Minibinder changes against a Microbacterium siderophore-interacting protein

The surface covered by this 77-residue minibinder combines a helix with exposed hydrophobic side chains, strands bearing positive charges, and a loop rich in small and aliphatic residues. It belongs to a siderophore-interacting protein from an unclassified Microbacterium, and the sequence shown may be a single domain. Every structure and binding outcome here comes from computation, and none from experiment.

Target sequence: MSAETTTERPTYVLARAEVRGVARVSPNFVRVTFGGTELDEFGTPGDTYDSRIKIVFPPASGILPDLDRETDDWWGSYLAVPEAERGSMRTYSVRDLRVTDAGTELDVDFVLHLAPGLTGPASRWADAAAVGQELFIVGPRRGVSAADHHGAEYEPGSAASVVLAGDETAAPAIAR

Starting binder sequence: MIKYRLVIEPVGGDYILILRDKNGEVILEVKVDDDDLEEAIAWLLRNYEGIEIFLKDKNGRLKRIRVRNDDIRIERV

Here is the predicted structure of the unmutated complex.
Amino acid sequence: MSAETTTERPTYVLARAEVRGVARVSPNFVRVTFGGTELDEFGTPGDTYDSRIKIVFPPASGILPDLDRETDDWWGSYLAVPEAERGSMRTYSVRDLRVTDAGTELDVDFVLHLAPGLTGPASRWADAAAVGQELFIVGPRRGVSAADHHGAEYEPGSAASVVLAGDETAAPAIAR
Amino acid sequence: MIKYRLVIEPVGGDYILILRDKNGEVILEVKVDDDDLEEAIAWLLRNYEGIEIFLKDKNGRLKRIRVRNDDIRIERV
């Protein structure tokens, strides 16, 4: 945390995004295109990469959580919302990020796991995705280099792995 | 000094993390998947001192987990 936060904006964005398109590539594979003016603050144009982002899906109520979006501590922001209202947060990859005259478009691919009793909130959301639905996208602010991401220094794979077994195997009774 | 207890419970393809203080009051509860479990634990360890971590097995028994040099090690009994 900087000692003085006068005019400096967070280096991560918790952007409200709207579904602008849905393409069902196969029964268990959906590509969703997101838009919205807050996505103009997100990511690097022209990126067709495996950069990891977080998506915060709304809870069953459909009401988006009231997130503190003026901080780089997005885990803290997410966890500060009462459990019943916070929705679900999952990691995804950017498929494509485009800038057009109409604004930013972000594609994300959802592989669905729709087995009865095993369908999680992300698969449930993506299976029912429709134009106009909203969620939050969490990731780097546009124009900020990776070296300047201070408040969210943690990135997937950058810290040593927190392996439940370490160099020892977990008890067989606790299988995935 | 132990100030908090984190219990991790596998549920379906996910994990429920419940952090309690020394009086048994729930401080945090969150459900994460495999992709986010390590990051969630790391965040908790950065923001709370003195966490004792347990993994709940399918029988409801708690196995102590140690995090050392960013590795988790299951400590039996």
């Amino acid at each position: 945390m900087s000692a003085e936060t006068t005019t400096e904006r967070p280096t991560y964005v918790l952007a409200r995004a709207e579904v602008r398109g849905v393409a069902r590539v196969s029964p268990n594979f959906v590509r969703v295109t997101f838009g919205g003016t807050e996505l103009d603050e997100f990511g690097t144009p022209g990126d067709t990469y495996d950069s990891r982002i977080k998506i915060v899906f709304p809870p069953a109520s459909g009401i988006l959580p009231d997130l503190d979006r003026e901080t780089d501590d997005w885990w803290g922001s997410y966890l500060a919302v009462p459990e019943a209202e916070r929705g679900s947060m999952r990691t995804y990859s950017v498929r494509d990020l485009r800038v057009t005259d109409a604004g930013t478009e972000l594609d994300v691919d959802f592989v669905l796991h729709l087995a009865p009793g095993l369908t999680g909130p992300a698969s449930r959301w993506a299976d029912a995705a429709a134009v106009g639905q909203e969620l939050f996208i969490v990731g780097p602010r546009r124009g900020v280099s990776a070296a300047d991401h201070h408040g969210a220094e943690y990135e997937p794979g950058s810290a040593a792995s927190v392996v439940l077994a370490g160099d020892e195997t977990a008890a067989p009774a606790i299988a995935r | 000094m132990i100030k908090y207890r984190l219990v991790i419970e596998p549920v379906g393809g996910d994990y429920i993390l419940i952090l309690r203080d020394k009086n048994g009051e729930v401080i945090l509860e969150v459900k994460v998947d495999d992709d986010d479990l390590e990051e969630a634990i790391a965040w908790l360890l950065r923001n709370y001192e003195g966490i004792e971590i347990f993994l709940k097995d399918k029988n409801g028994r708690l196995k102590r987990i140690r995090v050392r040099n960013d590795d988790i090690r299951i400590e039996r009994v």

In the starting model, the binder's third strand and first helix lie against target Trp75 and Leu79. Binder Asp14 and Asp33 form salt bridges with target Arg90, while binder Asp36 and Glu39 pair with target Lys54. All changes are in the binder. Each mutant is made from, and compared with, the parent sequence, meaning the best design up to that point.

Val32Leu + Glu39Arg gives a predicted loss. On the third strand, Leu32 rests against target Trp75 as valine did. In the first helix, Glu39 had a salt bridge to target Lys54 and a hydrogen bond to Trp75, whereas Arg39 lies against target Trp74 and brings a positive charge close to Lys54. The binder shifts, Asp33 loses its packing against target Arg90, and Asp36 loses its hydrogen bonds to target Thr91. Charge repulsion is a plausible cause, although the leucine may contribute.

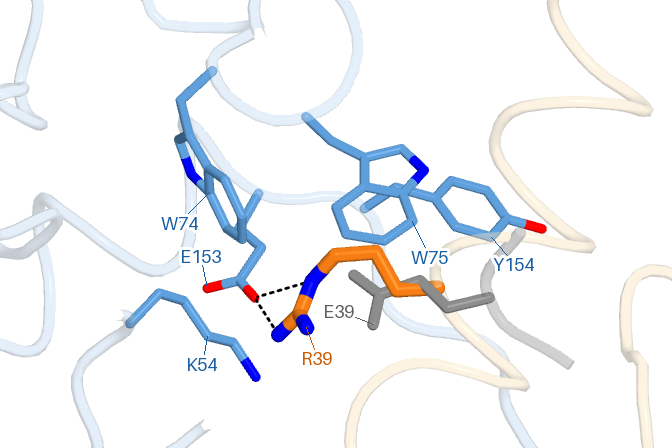
Glu39Arg beside target Lys54, Trp74 and Trp75, with the old side chain in gray, the new one in orange and target residues in blue. In every panel, a dashed line is a polar contact in that particular model; the text follows the consensus of the predictions, so the two can differ.

Glu39Leu + Ile65Thr is expected to be a much weaker binder. The model cannot place it reliably on the target, so its contacts are unknown. Leucine can offer neither the salt bridge to target Lys54 nor the hydrogen bond to target Trp75, while Ile65, in a loop, only grazed target Leu164. Losing the glutamate seems the likelier cause, though the two changes are not separated.

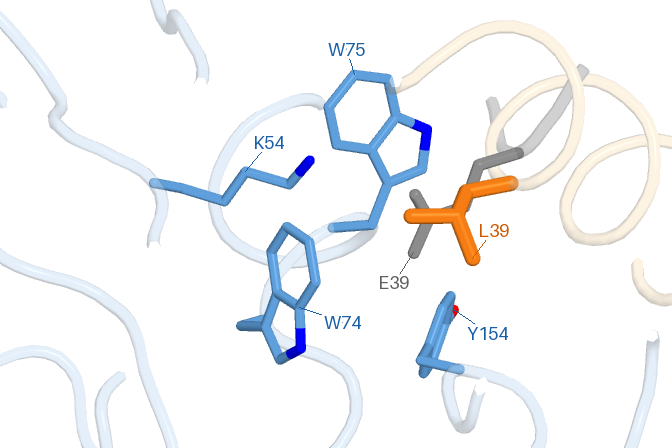
Glu39Leu with target Lys54, Trp74, Trp75 and Tyr154.

With Glu38Asp + Lys56Asp, predicted binding is about unchanged. Glu38, in the first helix, lay against target Val162 and hydrogen bonded to its backbone. The shorter aspartate meets target Ala160 and Ser161 in a shifted pose, which suggests that the hydrogen bond is dispensable. Position 56, on the fourth strand, has no lasting target contact with either charge.

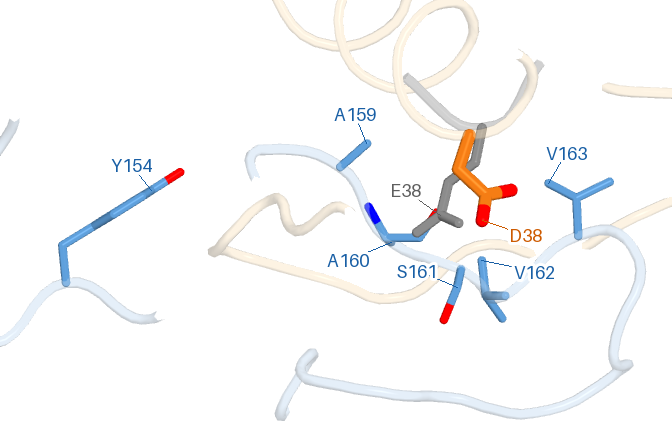
Glu38Asp near target Ala160, Ser161 and Val162.

Asp36Glu on its own produces a large predicted loss. Asp36, in the first helix, paired with target Lys54, touched Trp75 and hydrogen bonded to Thr91, including its backbone. The mutant has no dependable bound arrangement to inspect. Glutamate keeps the charge and adds just one methylene group, so the inference is that this site has little room for a longer side chain.

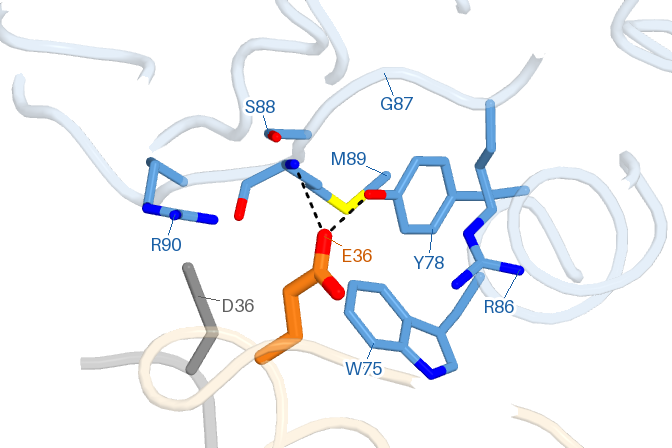
Asp36Glu with target Trp75, Met89 and Arg90 among the surrounding residues.

Ala40Met performs about like the parent sequence in silico. This helix position touches target Trp75 as alanine, and methionine also reaches target Leu79 as the binder shifts. A flexible hydrophobic chain suits these neighbors, but the added contact brings no evident benefit.

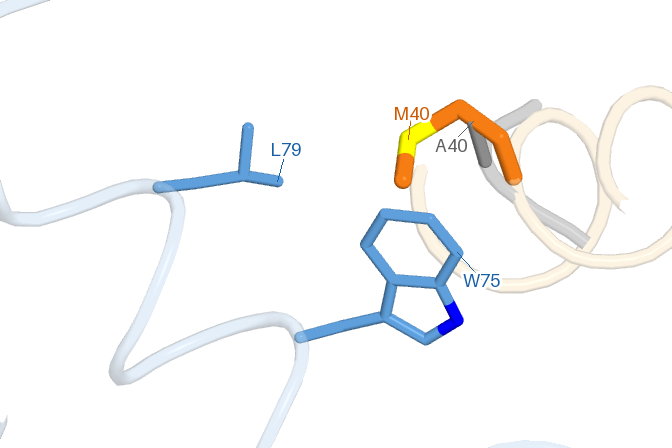
Ala40Met beside target Trp75 and Leu79.

Glu38Lys + Ile74Thr is expected neither to help nor to hurt. In a shifted pose, Lys38 still lies against target Val162 but lacks the glutamate's hydrogen bond. Thr74, in a loop near the binder's end, gives up the contact that isoleucine made with target Leu164. Neither the charge at 38 nor this hydrophobic contact appears essential.

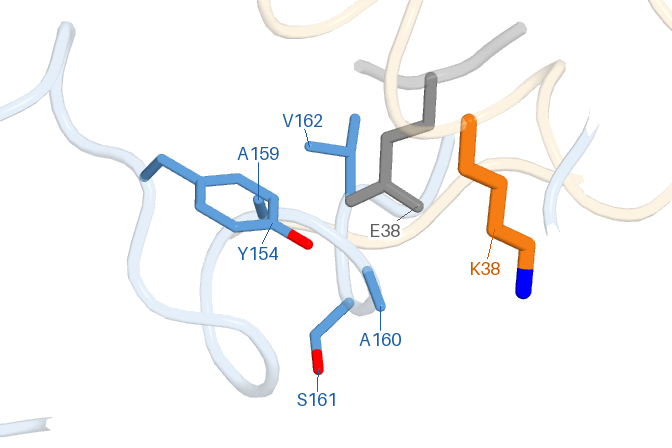
Glu38Lys near target Ala160, Ser161 and Val162.

The modelled interface deteriorates sharply with Asp33Leu + Leu37Thr, and no trustworthy placement emerges. Asp33, in the loop before the first helix, lay against target Arg90 in a salt bridge that leucine cannot form. Leu37 only brushed target Leu164, but threonine is less favorable in a helix and could disturb the binder itself. Either change could be responsible.

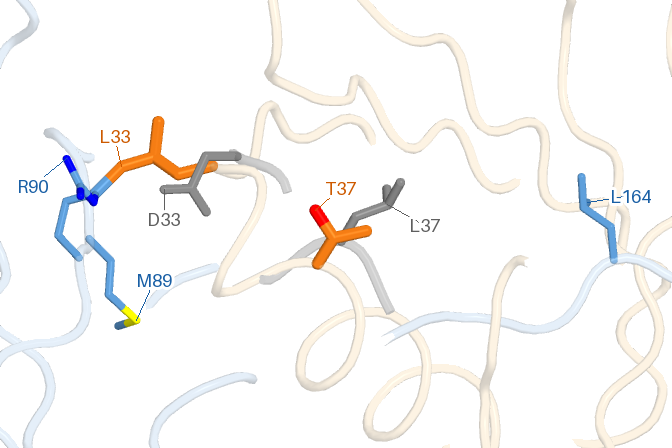
Asp33Leu + Leu37Thr with target Met89, Arg90 and Leu164.

Gly13Glu gives a predicted gain and is carried forward in the parent sequence. The loop glycine had no regular contact with the target, and the glutamate only skims target Leu118 in a shifted pose. So faint a contact does not explain the result. Replacing a flexible glycine may steady the loop next to binder Asp14, but that is conjecture.

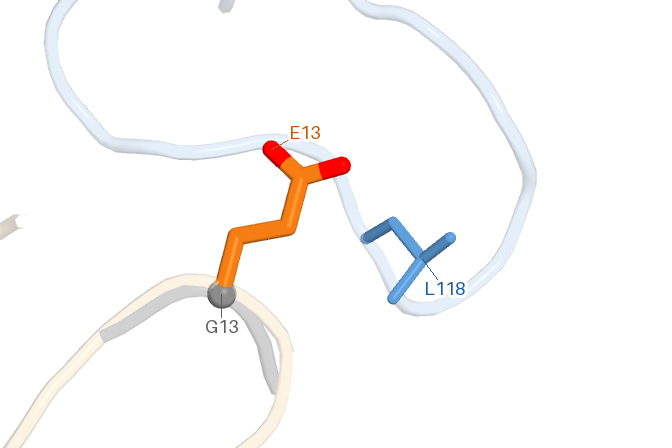
Gly13Glu near target Leu118.

Glu13Arg + Arg68Lys leaves the modelled interface about as good as before. The binder moves, and Arg13 lies against target His113 and hydrogen bonds to it, replacing the faint Leu118 contact. In another loop, Arg68 grazed target Ala159 and Ala160, and lysine grazes only the latter. Position 13 seems to accept either charge, so the earlier gain probably does not depend on acidity. Glu13 stays.

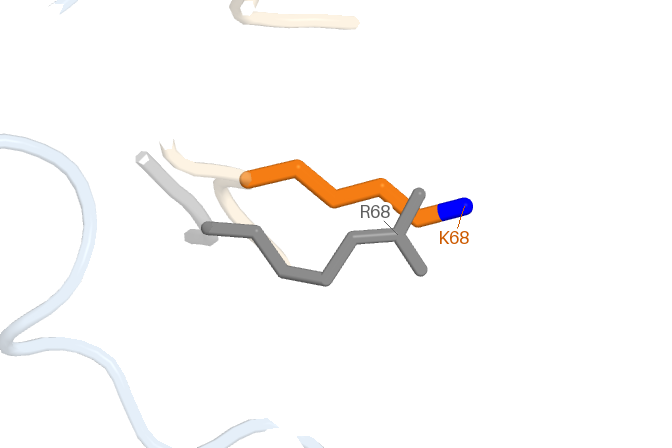
Arg68Lys, with the old binder laid onto the new pose and no target residue close enough to draw.

Ala40Met, now in the parent sequence containing Glu13, again makes no appreciable predicted difference. Methionine once more adds target Leu79 to the Trp75 contact, while the pose shifts and binder Ile72 loses touch with target Val162. In both backgrounds the larger side chain is tolerated without an advantage.

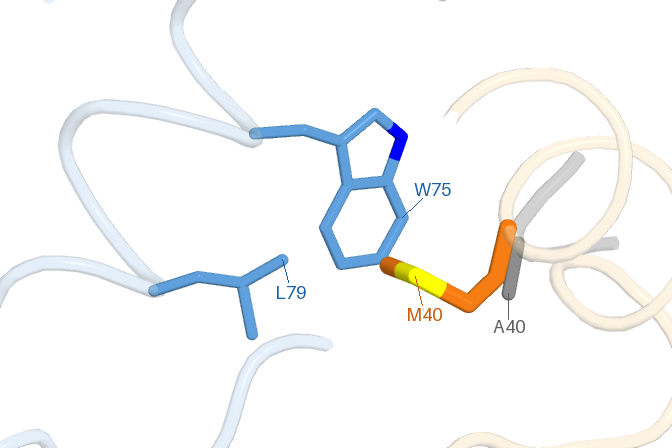
Ala40Met with target Trp75 and Leu79.

Arg76Glu is neutral in silico. Neither side chain at this loop position, next to the binder's last residue, keeps a contact with the target, which may be why reversing the charge matters little. The pose moves and binder Ile72 again leaves target Val162, with no evident overall cost.

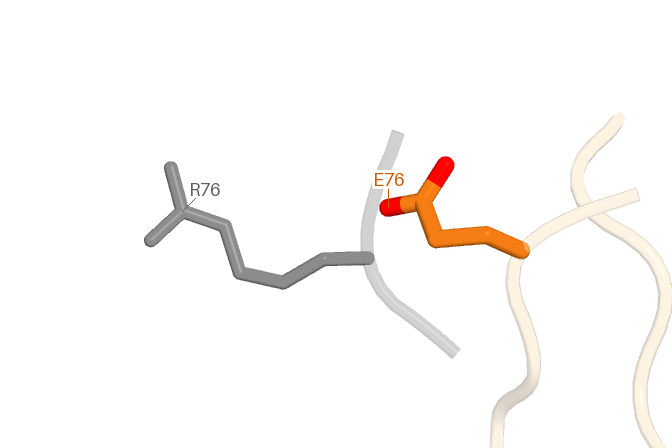
Arg76Glu, with the old binder laid onto the new pose and no target residue near enough to show.

For Glu29Ser + Glu38Ser, expected binding stays roughly level. Position 29, on the third strand, keeps its backbone hydrogen bond to target Arg86 as the binder shifts, and serine adds a hydrogen bond to target Glu83. Ser38 gives up the glutamate's contacts with target Ser161 and Val162. A gain and a loss could be cancelling, but the earlier mutants also suggest that position 38 is permissive.

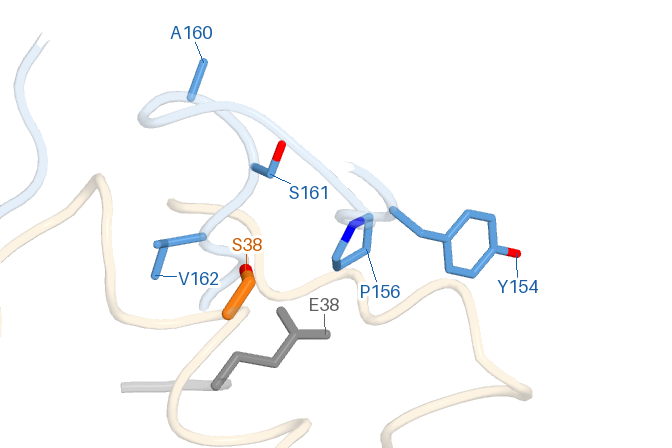
Glu38Ser near target Ala160, Ser161 and Val162.

Val67Ile + Asp71Leu underperforms the parent sequence in silico. Both are loop positions at the edge of the interface. In the shifted pose, position 67 trades a slight contact with target Ala160 for one with Val162, and position 71 loses its slight contact with target Ser161. These small differences do not account for the loss.

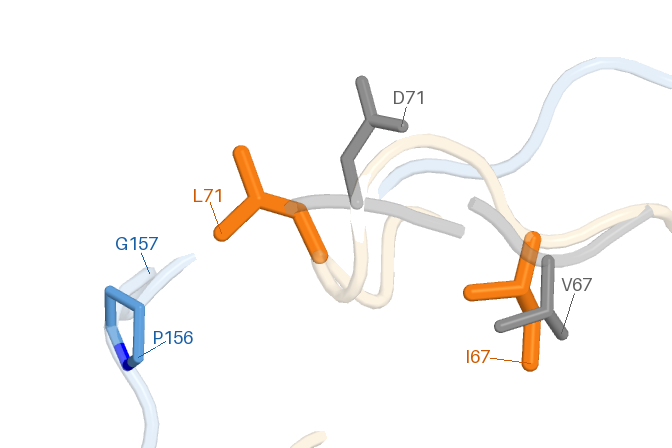
Val67Ile + Asp71Leu near target Pro156 and Gly157, with the old binder laid onto the new pose.

Glu29Asp + Arg76Tyr is expected to hurt considerably. Asp29 keeps the backbone hydrogen bond to target Arg86, and Tyr76 just reaches target Thr169 and Ala170 in a shifted pose, where arginine had no lasting contact. The contacts offer no clear explanation. Aspartate is generally unfavorable in strands and keeps a negative charge in the region of target Glu83, but the tyrosine cannot be ruled out.

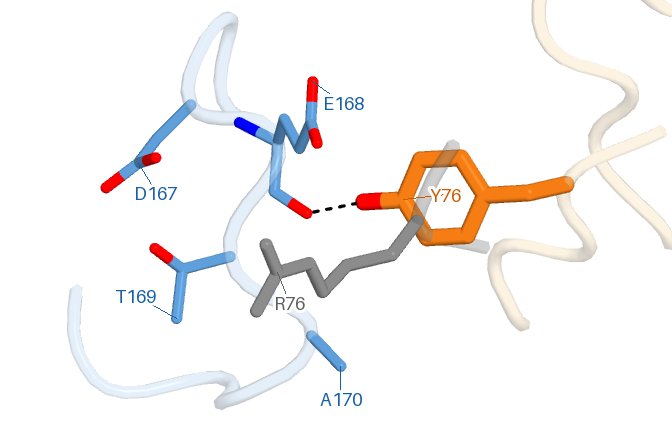
Arg76Tyr near target Thr169 and Ala170, with the old binder laid onto the new pose.

A large predicted loss follows Ala40His + Val77Ala, for which the model finds no reliable way to bind. Ala40 sat against target Trp75, whereas the terminal Val77 had no regular target contact, so suspicion falls mainly on histidine. Since methionine is tolerated here, size alone is an unlikely reason. A rigid, polar ring may fit this hydrophobic spot less well than a flexible chain.

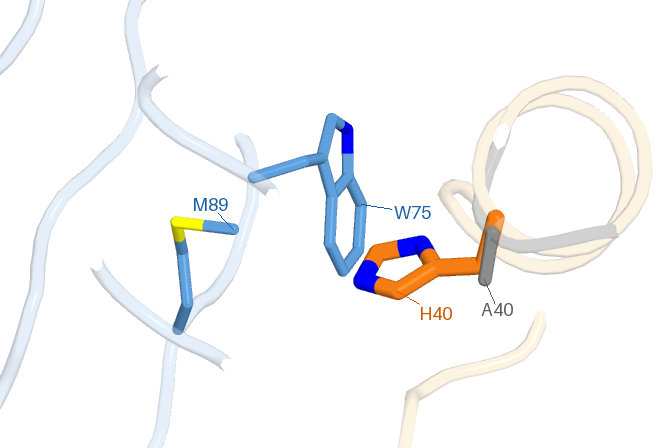
Ala40His with target Trp75 and Met89, with the mutant laid onto the earlier design's pose.

Glu29Arg + Ile41Ala is expected to be a stronger binder, and both changes enter the parent sequence. As the pose shifts, Arg29 keeps the backbone hydrogen bond to target Arg86 and lies along target Glu83 in a salt bridge. The starting design had placed a like charge beside Glu83. Position 41, in the first helix, has no lasting target contact before or after. The new charge pair is the likely source of the gain, though an indirect effect of alanine remains possible.

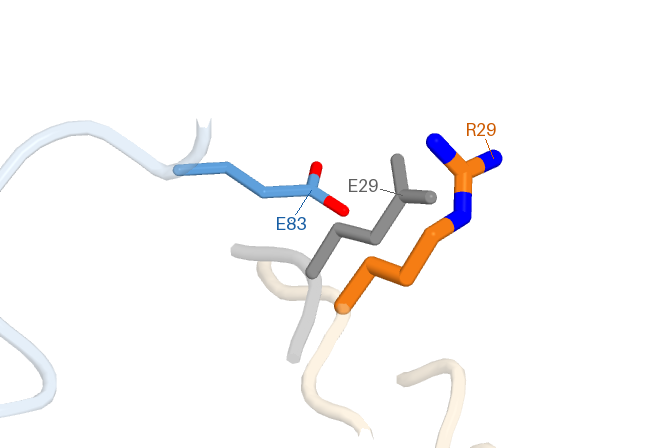
Glu29Arg beside target Glu83.

With Lys31Glu + Asp36Ser the modelled interface improves, and both changes are kept. Position 31, on the third strand, retains its backbone hydrogen bond to target Arg90, and glutamate adds a salt bridge to that residue. Ser36 replaces the salt bridge to target Lys54 with a hydrogen bond, still bonding to Thr91 and touching Trp75. The binder shifts, and its Asp33 gains packing and hydrogen bonds with target Thr91. Set beside Asp36Glu, this suggests that a short polar side chain matters more than charge at 36, although the credit cannot be divided between the two changes.

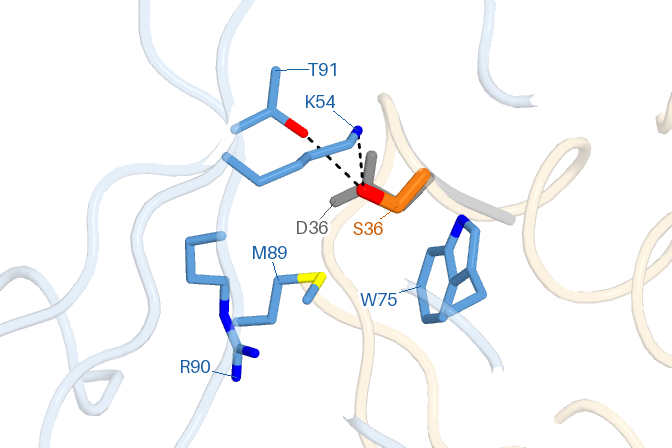
Asp36Ser with target Lys54, Trp75, Arg90 and Thr91.

The best design overall carries Gly13Glu + Glu29Arg + Lys31Glu + Asp36Ser + Ile41Ala. It far outperforms the starting design in silico, and its interface is predicted with confidence.

Final binder sequence: MIKYRLVIEPVGEDYILILRDKNGEVILRVEVDDDSLEEAAAWLLRNYEGIEIFLKDKNGRLKRIRVRNDDIRIERV

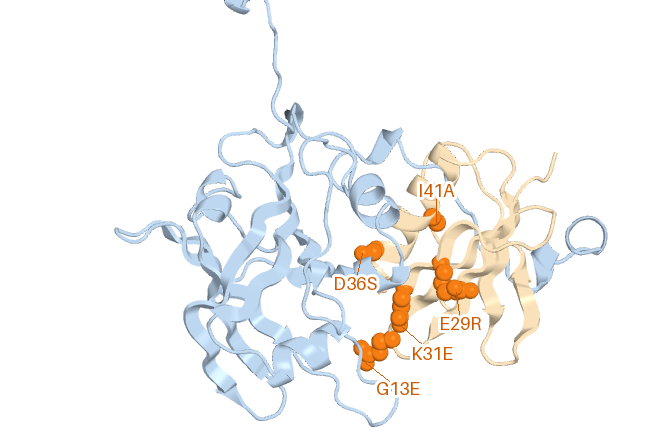
The whole final complex, with the target in pale blue, the binder in pale orange and side chains that differ from the start as orange spheres.

For this target, the predictions favor hydrophobic cover of Trp75 and Leu79, supplied by binder Leu28, Val30, Val32, Ala40 and Trp43, with Trp43 also hydrogen bonding to target Asp73. Around this patch they favor complementary polar groups on the binder: acidic residues at 14 and 31 for target Arg90, aspartate at 33 for Arg90 and Thr91, glutamate at 39 for Lys54, and arginine at 29 for Glu83. Position 36 appears to need a short hydrogen-bonding side chain, and position 13 does better in the model with glutamate or arginine than with glycine. Position 38 accepts varied polar residues.

The clearest change to avoid is lengthening Asp36 to glutamate. With less certainty, because they come from paired changes, the predictions also argue against arginine or leucine at 39, leucine at 33, histidine at 40 and aspartate at 29.